Substitutions in a minibinder against an Azospirillum ribbon-helix-helix protein

The surface this binder covers is mostly helical, with nonpolar side chains lying among charged ones. It belongs to a ribbon-helix-helix domain-containing protein from Azospirillum. All structures and binding effects here are model predictions, and experiments might show something different.

Target sequence: MQTLEKATAESTKGANIAMLMSWPMMTARTLPLPDRRARIRLETAVWDGLDAISAIEGRSIRELCGDLDASRSTGASLPSAIRNYVLDYFRKAERMQGL

Starting minibinder, 81 residues: MEELSELEKKVLEDFRANLKAAVAAMKRNPKIRKAMSLRKFAEIHMGKMRDIFEENGEEMSEKFLEKAFELFEEYEKELNQ

In silico complex, binder last:
């Protein structure tokens, strides 16, 4: 048995885990922000979450992302701000519904 | 011997806490469960973790990734019970 074959199998398992957890499907959208058009590349799951929030809240993607862009700190990218917003929404929605 | 770094430990605890909160929200609210699967939530959180490691100039170890996947599987089982 060659050492390369064994190492390759173990690397494939690790790569599969990383692919499932680190390399989700990415898509780009062009967002019509108030001051510019921005082309943003994010995980499909982030866009799905943002679309769901838009429907639940009755606010457009333009409005949501415009507010996030305006409020983000200088060091934070808009993609990261959107991702964190979606995460916070779906982990905190329990409290909103419980009221 | 591969041991988790202090950053990796902190990030895993954050991941666990957020998975727990997401499961609780999904169990209580059918709209949340319909709008967001735990797998999608975990995929989004991996993007957050990737950003954190990049900002700190560190890389995710194989052991970290295995632990993260185990946490996801643990809460996925809980959600489906």
């Amino acid at each position: 048995m060659q050492t390369l074959e064994k190492a390759t199998a173990e690397s494939t398992k690790g790569a599969n885990i990383a692919m499932l957890m680190s390399w989700p499907m990415m898509t780009a959208r062009t967002l019509p922000l108030p001051d510019r058009r921005a082309r943003i590349r994010l995980e499909t799951a982030v866009w799905d979450g943002l679309d769901a929030i838009s429907a639940i809240e009755g606010r457009s993607i333009r409005e949501l992302c415009g507010d996030l862009d305006a409020s983000r700190s200088t060091g934070a990218s808009l993609p990261s701000a959107i991702r964190n917003y979606v995460l916070d929404y779906f982990r905190k929605a329990e409290r909103m519904q419980g009221l | 011997m591969e041991e988790l770094s202090e950053l990796e430990k902190k990030v895993l605890e954050d991941f666990r806490a957020n998975l727990k909160a997401a499961v609780a929200a999904m169990k209580r609210n059918p709209k949340i469960r319909k709008a967001m699967s735990l797998r999608k939530f975990a995929e989004i959180h991996m993007g957050k973790m990737r950003d954190i490691f990049e900002e700190n100039g560190e890389e995710m170890s194989e052991k970290f990734l295995e632990k993260a996947f185990e946490l996801f599987e643990e809460y996925e089982k809980e959600l489906n019970q």

At the start, the binder's third helix lies against target Ala45, Val46, Arg83 and Leu87, while its first and second helices reach target Arg91 and Phe90, respectively. Each step makes substitutions in the incumbent, the best binder so far.

Step 1. What follows from changing alanine 25 to aspartate in the first helix and alanine 42 to glycine in the third?

Prediction: A large loss in silico, so both alanines stay. Binder Ala25 grazes target Phe90, whereas Asp25 grazes target Arg91 and Lys92; position 42 contributes little contact either way. Binder Ile32 loses target Phe90, and binder Asp51 loses its hydrogen bond to target Ser80. Both substitutions may weaken their helices, but their effects cannot be separated.

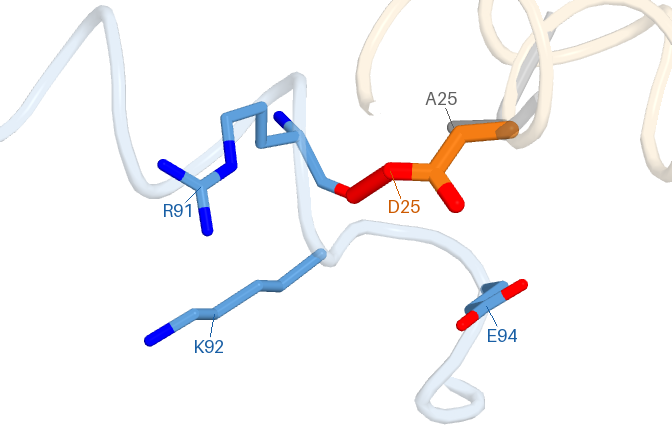
Alanine 25 to aspartate, with the old binder overlaid on the new pose, the old side chain gray, the new orange, and target Arg91, Lys92 and Glu94 blue. The close-ups each come from a single predicted structure, whose polar contacts are dashed; the text counts only contacts that most of the models share.

Step 2. How does glycine 47 to aspartate, in the third helix, fare?

Prediction: It is computed to be strongly unfavorable and is dropped. Binder Gly47 lightly touches target Glu43 and Arg83, but the variant cannot be placed reliably. Crowding or repulsion from that glutamate is therefore only a possible explanation.

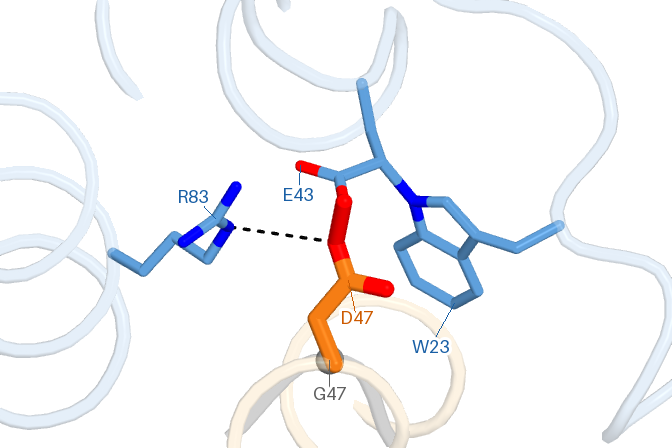
Glycine 47 to aspartate, with target Trp23, Glu43 and Arg83.

Step 3. What does alanine 35 to serine do in the second helix?

Prediction: The modelled interface holds about level, and alanine stays. Packing against target Phe90 gives way to glancing contacts with that ring and target Ala52 and Ile56. Serine may be small enough to fit despite its polarity.

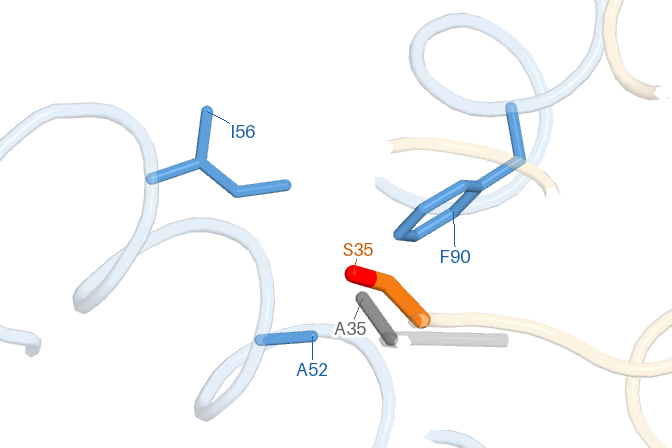
Alanine 35 to serine, with target Ala52, Ile56 and Phe90.

Step 4. What comes of arginine 28 to lysine in the first helix?

Prediction: There is no clear computed change, so the incumbent stands. Binder Arg28 forms a salt bridge with target Glu94, while lysine only brushes target Ala93. A new bridge from binder Glu66 to target Lys13 may compensate.

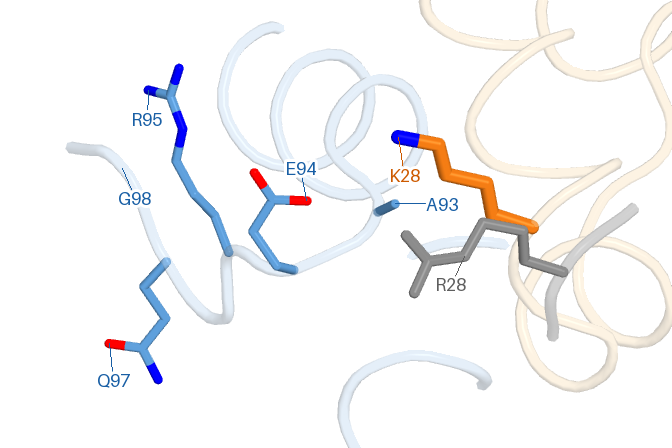
Arginine 28 to lysine, with target Ala93, Glu94, Arg95, Gln97 and Gly98.

Step 5. What is the effect of glycine 47 to arginine?

Prediction: The modelled interface deteriorates sharply, and glycine remains. The arginine pairs with target Glu43 but also presses against the like-charged target Arg83. Binder Asp51 loses its links to target Ser80 and Arg83. Since both charges fare badly at position 47, limited room is a plausible common cause.

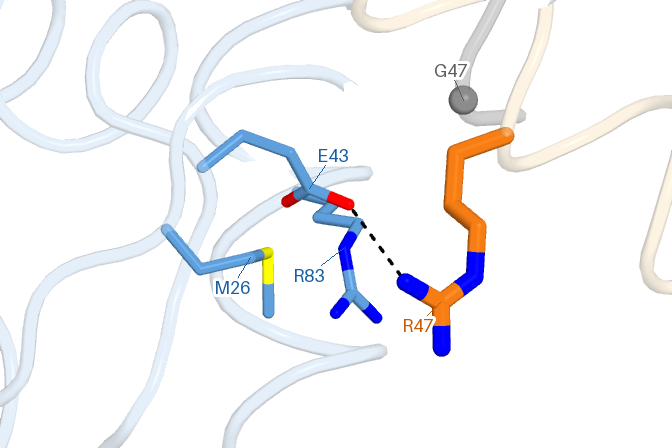
Glycine 47 to arginine, with target Met26, Glu43 and Arg83.

Step 6. How does asparagine 18 to tyrosine, in the first helix, compare?

Prediction: It roughly ties in silico and is not adopted. Asparagine rests against target Arg91 and hydrogen-bonds to it. Tyrosine lies against target Leu87 and Arg91 and bonds to target Asp88 instead, apparently an even exchange.

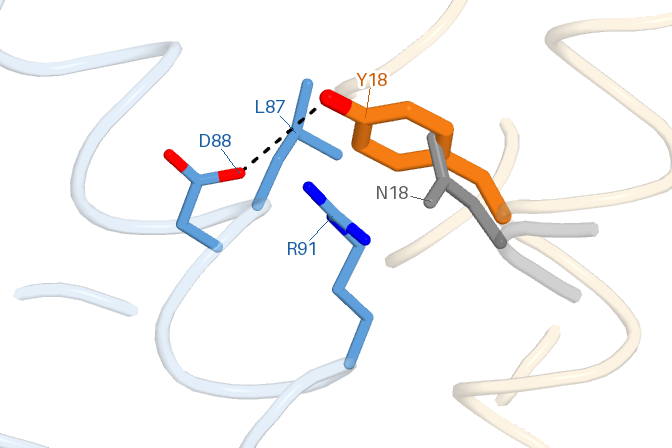
Asparagine 18 to tyrosine, with target Leu87, Asp88 and Arg91.

Step 7. What happens with glutamate 43 to isoleucine in the third helix and tyrosine 75 to methionine in the fourth?

Prediction: The pair outperforms the incumbent in silico, and both are carried forward. Position 43 only skims target Leu20 and Ala45 before and after, position 75 makes no lasting target contact, and binder Asp51 loses its hydrogen bond to target Ser80. These contacts do not explain the gain. Isoleucine may suit the nonpolar neighbors better than a charge does, but neither substitution is tested alone.

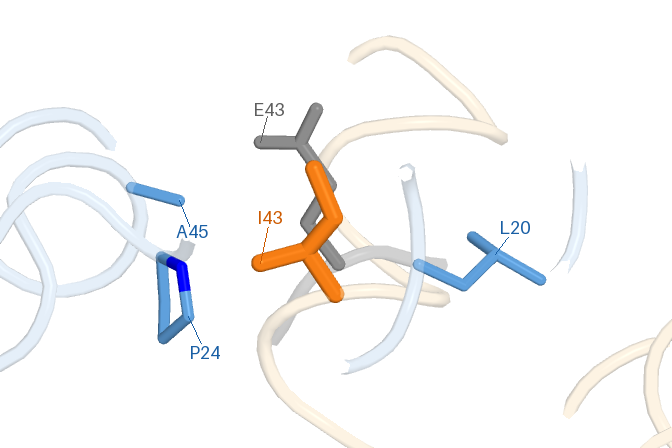
Glutamate 43 to isoleucine, with target Leu20, Pro24 and Ala45.

Step 8. How does the design respond to histidine 45 to valine and lysine 48 to tryptophan, both in the third helix?

Prediction: It underperforms badly in silico, and neither is kept. Both original residues rest on target Leu87; tryptophan maintains that contact, while valine scarcely reaches it. Binder Ile44 loses target Arg83, although binder Ile32 gains target Tyr89. Valine's shorter reach, tryptophan's bulk or both could be responsible.

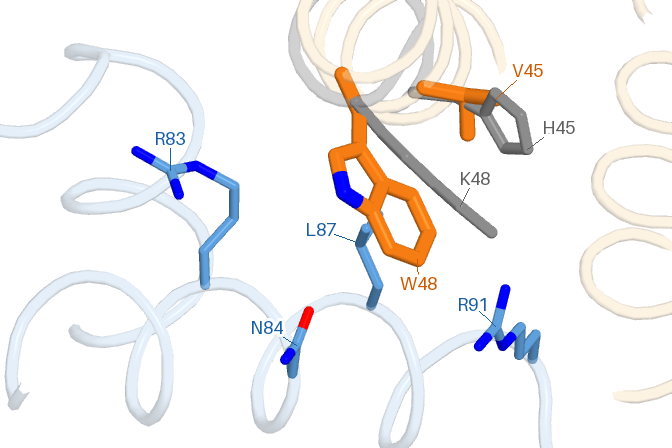
Histidine 45 to valine and lysine 48 to tryptophan, with target Arg83, Asn84, Leu87 and Arg91.

Step 9. What does phenylalanine 41 to tyrosine do in the third helix?

Prediction: It is computed to be about neutral, so phenylalanine stays. The original ring contacts target Leu87, Phe90 and Arg91. Tyrosine retains the first two and hydrogen-bonds to the backbone of that leucine, while binder Ala25 picks up target Arg91. The new bond may only repay the cost of taking a hydroxyl out of water.

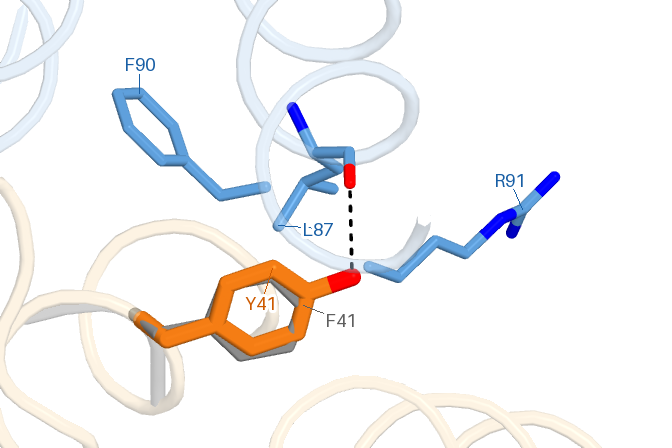
Phenylalanine 41 to tyrosine, with target Leu87, Phe90 and Arg91.

Step 10. What results from lysine 31 to leucine in the second helix?

Prediction: Modelled binding is essentially unchanged, and lysine is retained. Leucine reaches target Leu99, where lysine has no consistent partner in this comparison. That target residue ends the chain and may be too mobile to offer much.

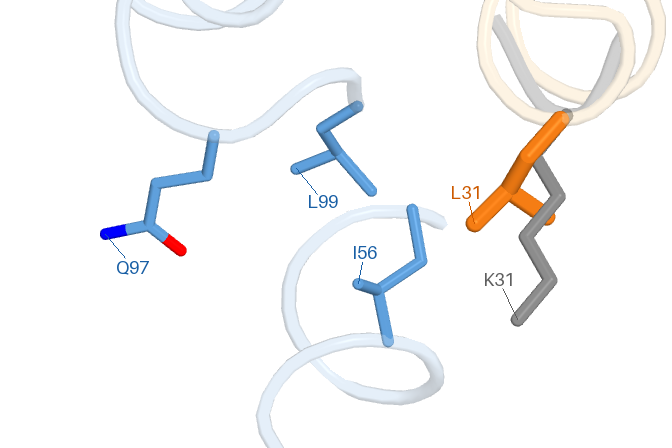
Lysine 31 to leucine, with target Ile56, Gln97 and Leu99.

Step 11. How do lysine 40 to valine and lysine 48 to methionine fare together in the third helix?

Prediction: They bring a large predicted loss and are discarded. Binder Lys40 lies against target Ala45 and forms a salt bridge with target Asp48, while binder Lys48 covers target Leu87. The variant has no dependable pose to inspect. Valine cannot make that bridge, which may matter, but the loss cannot be assigned to one substitution.

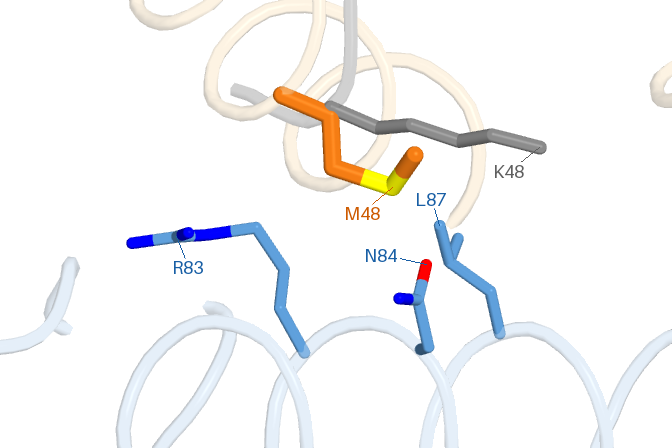
Lysine 48 to methionine, with target Arg83, Asn84 and Leu87.

Step 12. What follows from arginine 39 to glutamate, early in the third helix?

Prediction: The modelled interface improves, making this the new incumbent. Arginine only brushes target Met19, whereas glutamate settles against target Ile17. Binder Phe15 and Ile43 gain contact with target Met21, and binder Lys40 packs against target Asp48, though binder Phe69 loses target Asn16. A negative charge often stabilizes the beginning of a helix, and here it may help the surrounding face seat more closely.

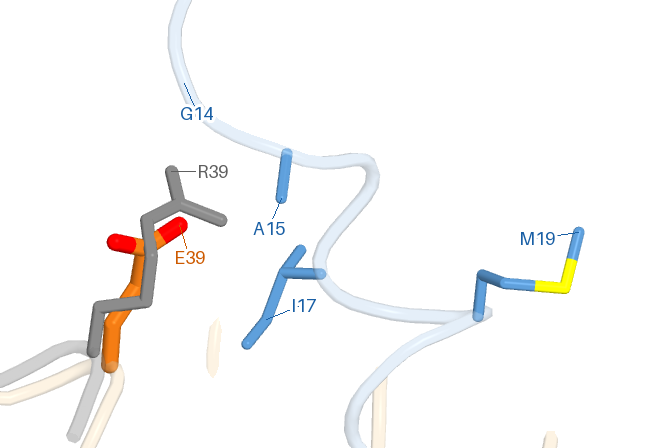
Arginine 39 to glutamate, with target Gly14, Ala15, Ile17 and Met19.

Step 13. What about methionine 36 to arginine, in the loop before the third helix?

Prediction: The substitution is computed to be highly unfavorable, so methionine stays. Either side chain contacts target Phe90, but with arginine, binder Ala35 loses that ring and binder Lys40 loses its packing against target Asp48. A charge on this nonpolar patch may unsettle its neighbors.

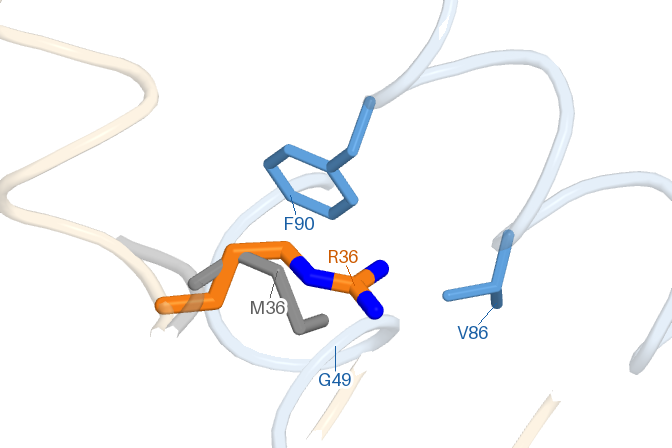
Methionine 36 to arginine, with target Gly49, Val86 and Phe90.

Step 14. How does isoleucine 43 to valine compare?

Prediction: The two perform about equally in silico, and isoleucine remains. In this incumbent, binder Ile43 contacts target Ile17, Leu20, Met21 and Ala45; valine keeps the leucine and methionine. Binder Glu39 shifts from target Ile17 to Leu20 and binder Phe69 gains target Met21, while binder Lys31 and Lys40 lose some packing. The interface seems able to rearrange around a smaller nonpolar residue.

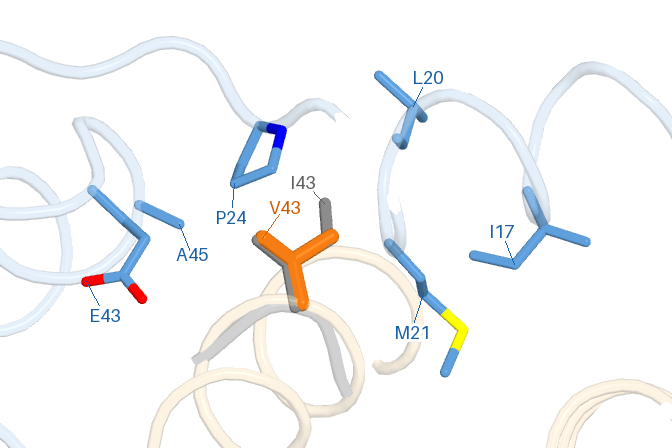
Isoleucine 43 to valine, with target Ile17, Leu20, Met21, Pro24, Glu43 and Ala45.

Step 15. What comes of phenylalanine 15 to leucine in the first helix with lysine 48 to isoleucine in the third?

Prediction: Neither a clear gain nor a loss is computed, leaving the incumbent in place. Leucine gives up the ring's contact with target Met21, while isoleucine extends from target Leu87 to Arg83 and Asn84. Binder Ile44 loses target Arg83, and binder Ile32 and Ile43 gain target Ala93 and Glu43, respectively. The effects may cancel, or each may be small.

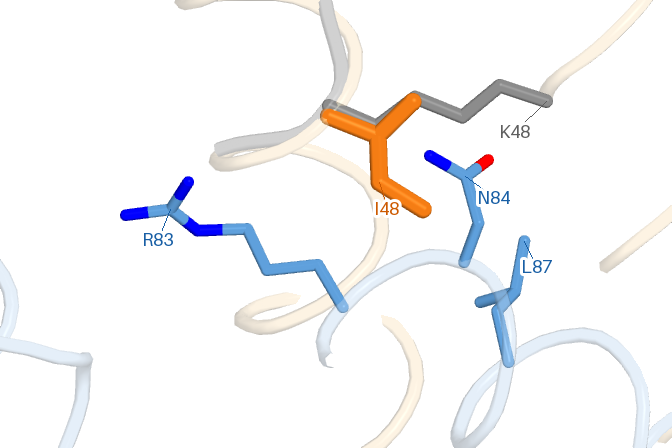
Lysine 48 to isoleucine, with target Arg83, Asn84 and Leu87.

Step 16. What does phenylalanine 15 to methionine do on its own?

Prediction: Expected binding stays about the same, and phenylalanine is kept. Methionine only grazes target Met21, where the ring makes fuller contact, suggesting that this packing is dispensable.

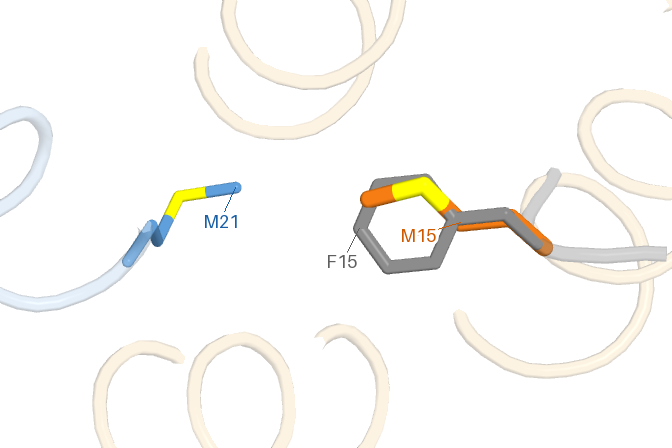
Phenylalanine 15 to methionine, with target Met21.

The best design overall carries glutamate 43 to isoleucine, tyrosine 75 to methionine and arginine 39 to glutamate. It far outperforms the starting binder in silico, and its interface is confidently predicted.

Final sequence: MEELSELEKKVLEDFRANLKAAVAAMKRNPKIRKAMSLEKFAIIHMGKMRDIFEENGEEMSEKFLEKAFELFEEMEKELNQ

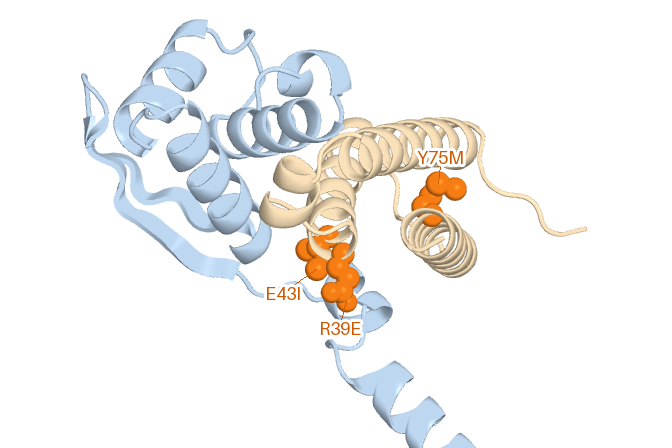
The final complex, with the target pale blue, the binder pale orange and the side chains that differ from the start as orange spheres.

Against this target, the predictions favor a third helix that spans two largely nonpolar patches. On one side, binder Phe41, Ile44, His45 and Lys48 surround target Leu87, while binder Ile32, Ala35, Met36 and Phe41 cover target Phe90. On the other, binder Ala42, Ile43 and Met46 meet target Met21, and binder Glu39, Ile43, Phe69 and Phe72 meet target Ile17. Salt bridges join binder Lys40 to target Asp48 and binder Asp51 to target Arg83.

On the binder, the favored pattern is an aromatic ring at 41, isoleucine or valine at 43, a small residue at 35, methionine at 36, glycine at 47 and glutamate over arginine at 39. Positions 15, 18, 28 and 31 tolerate the alternatives tried, with no predicted benefit. The predictions argue against arginine at 36 and either aspartate or arginine at 47. They also disfavor three binder combinations, each judged only as a pair: Asp25 with Gly42, Val45 with Trp48, and Val40 with Met48.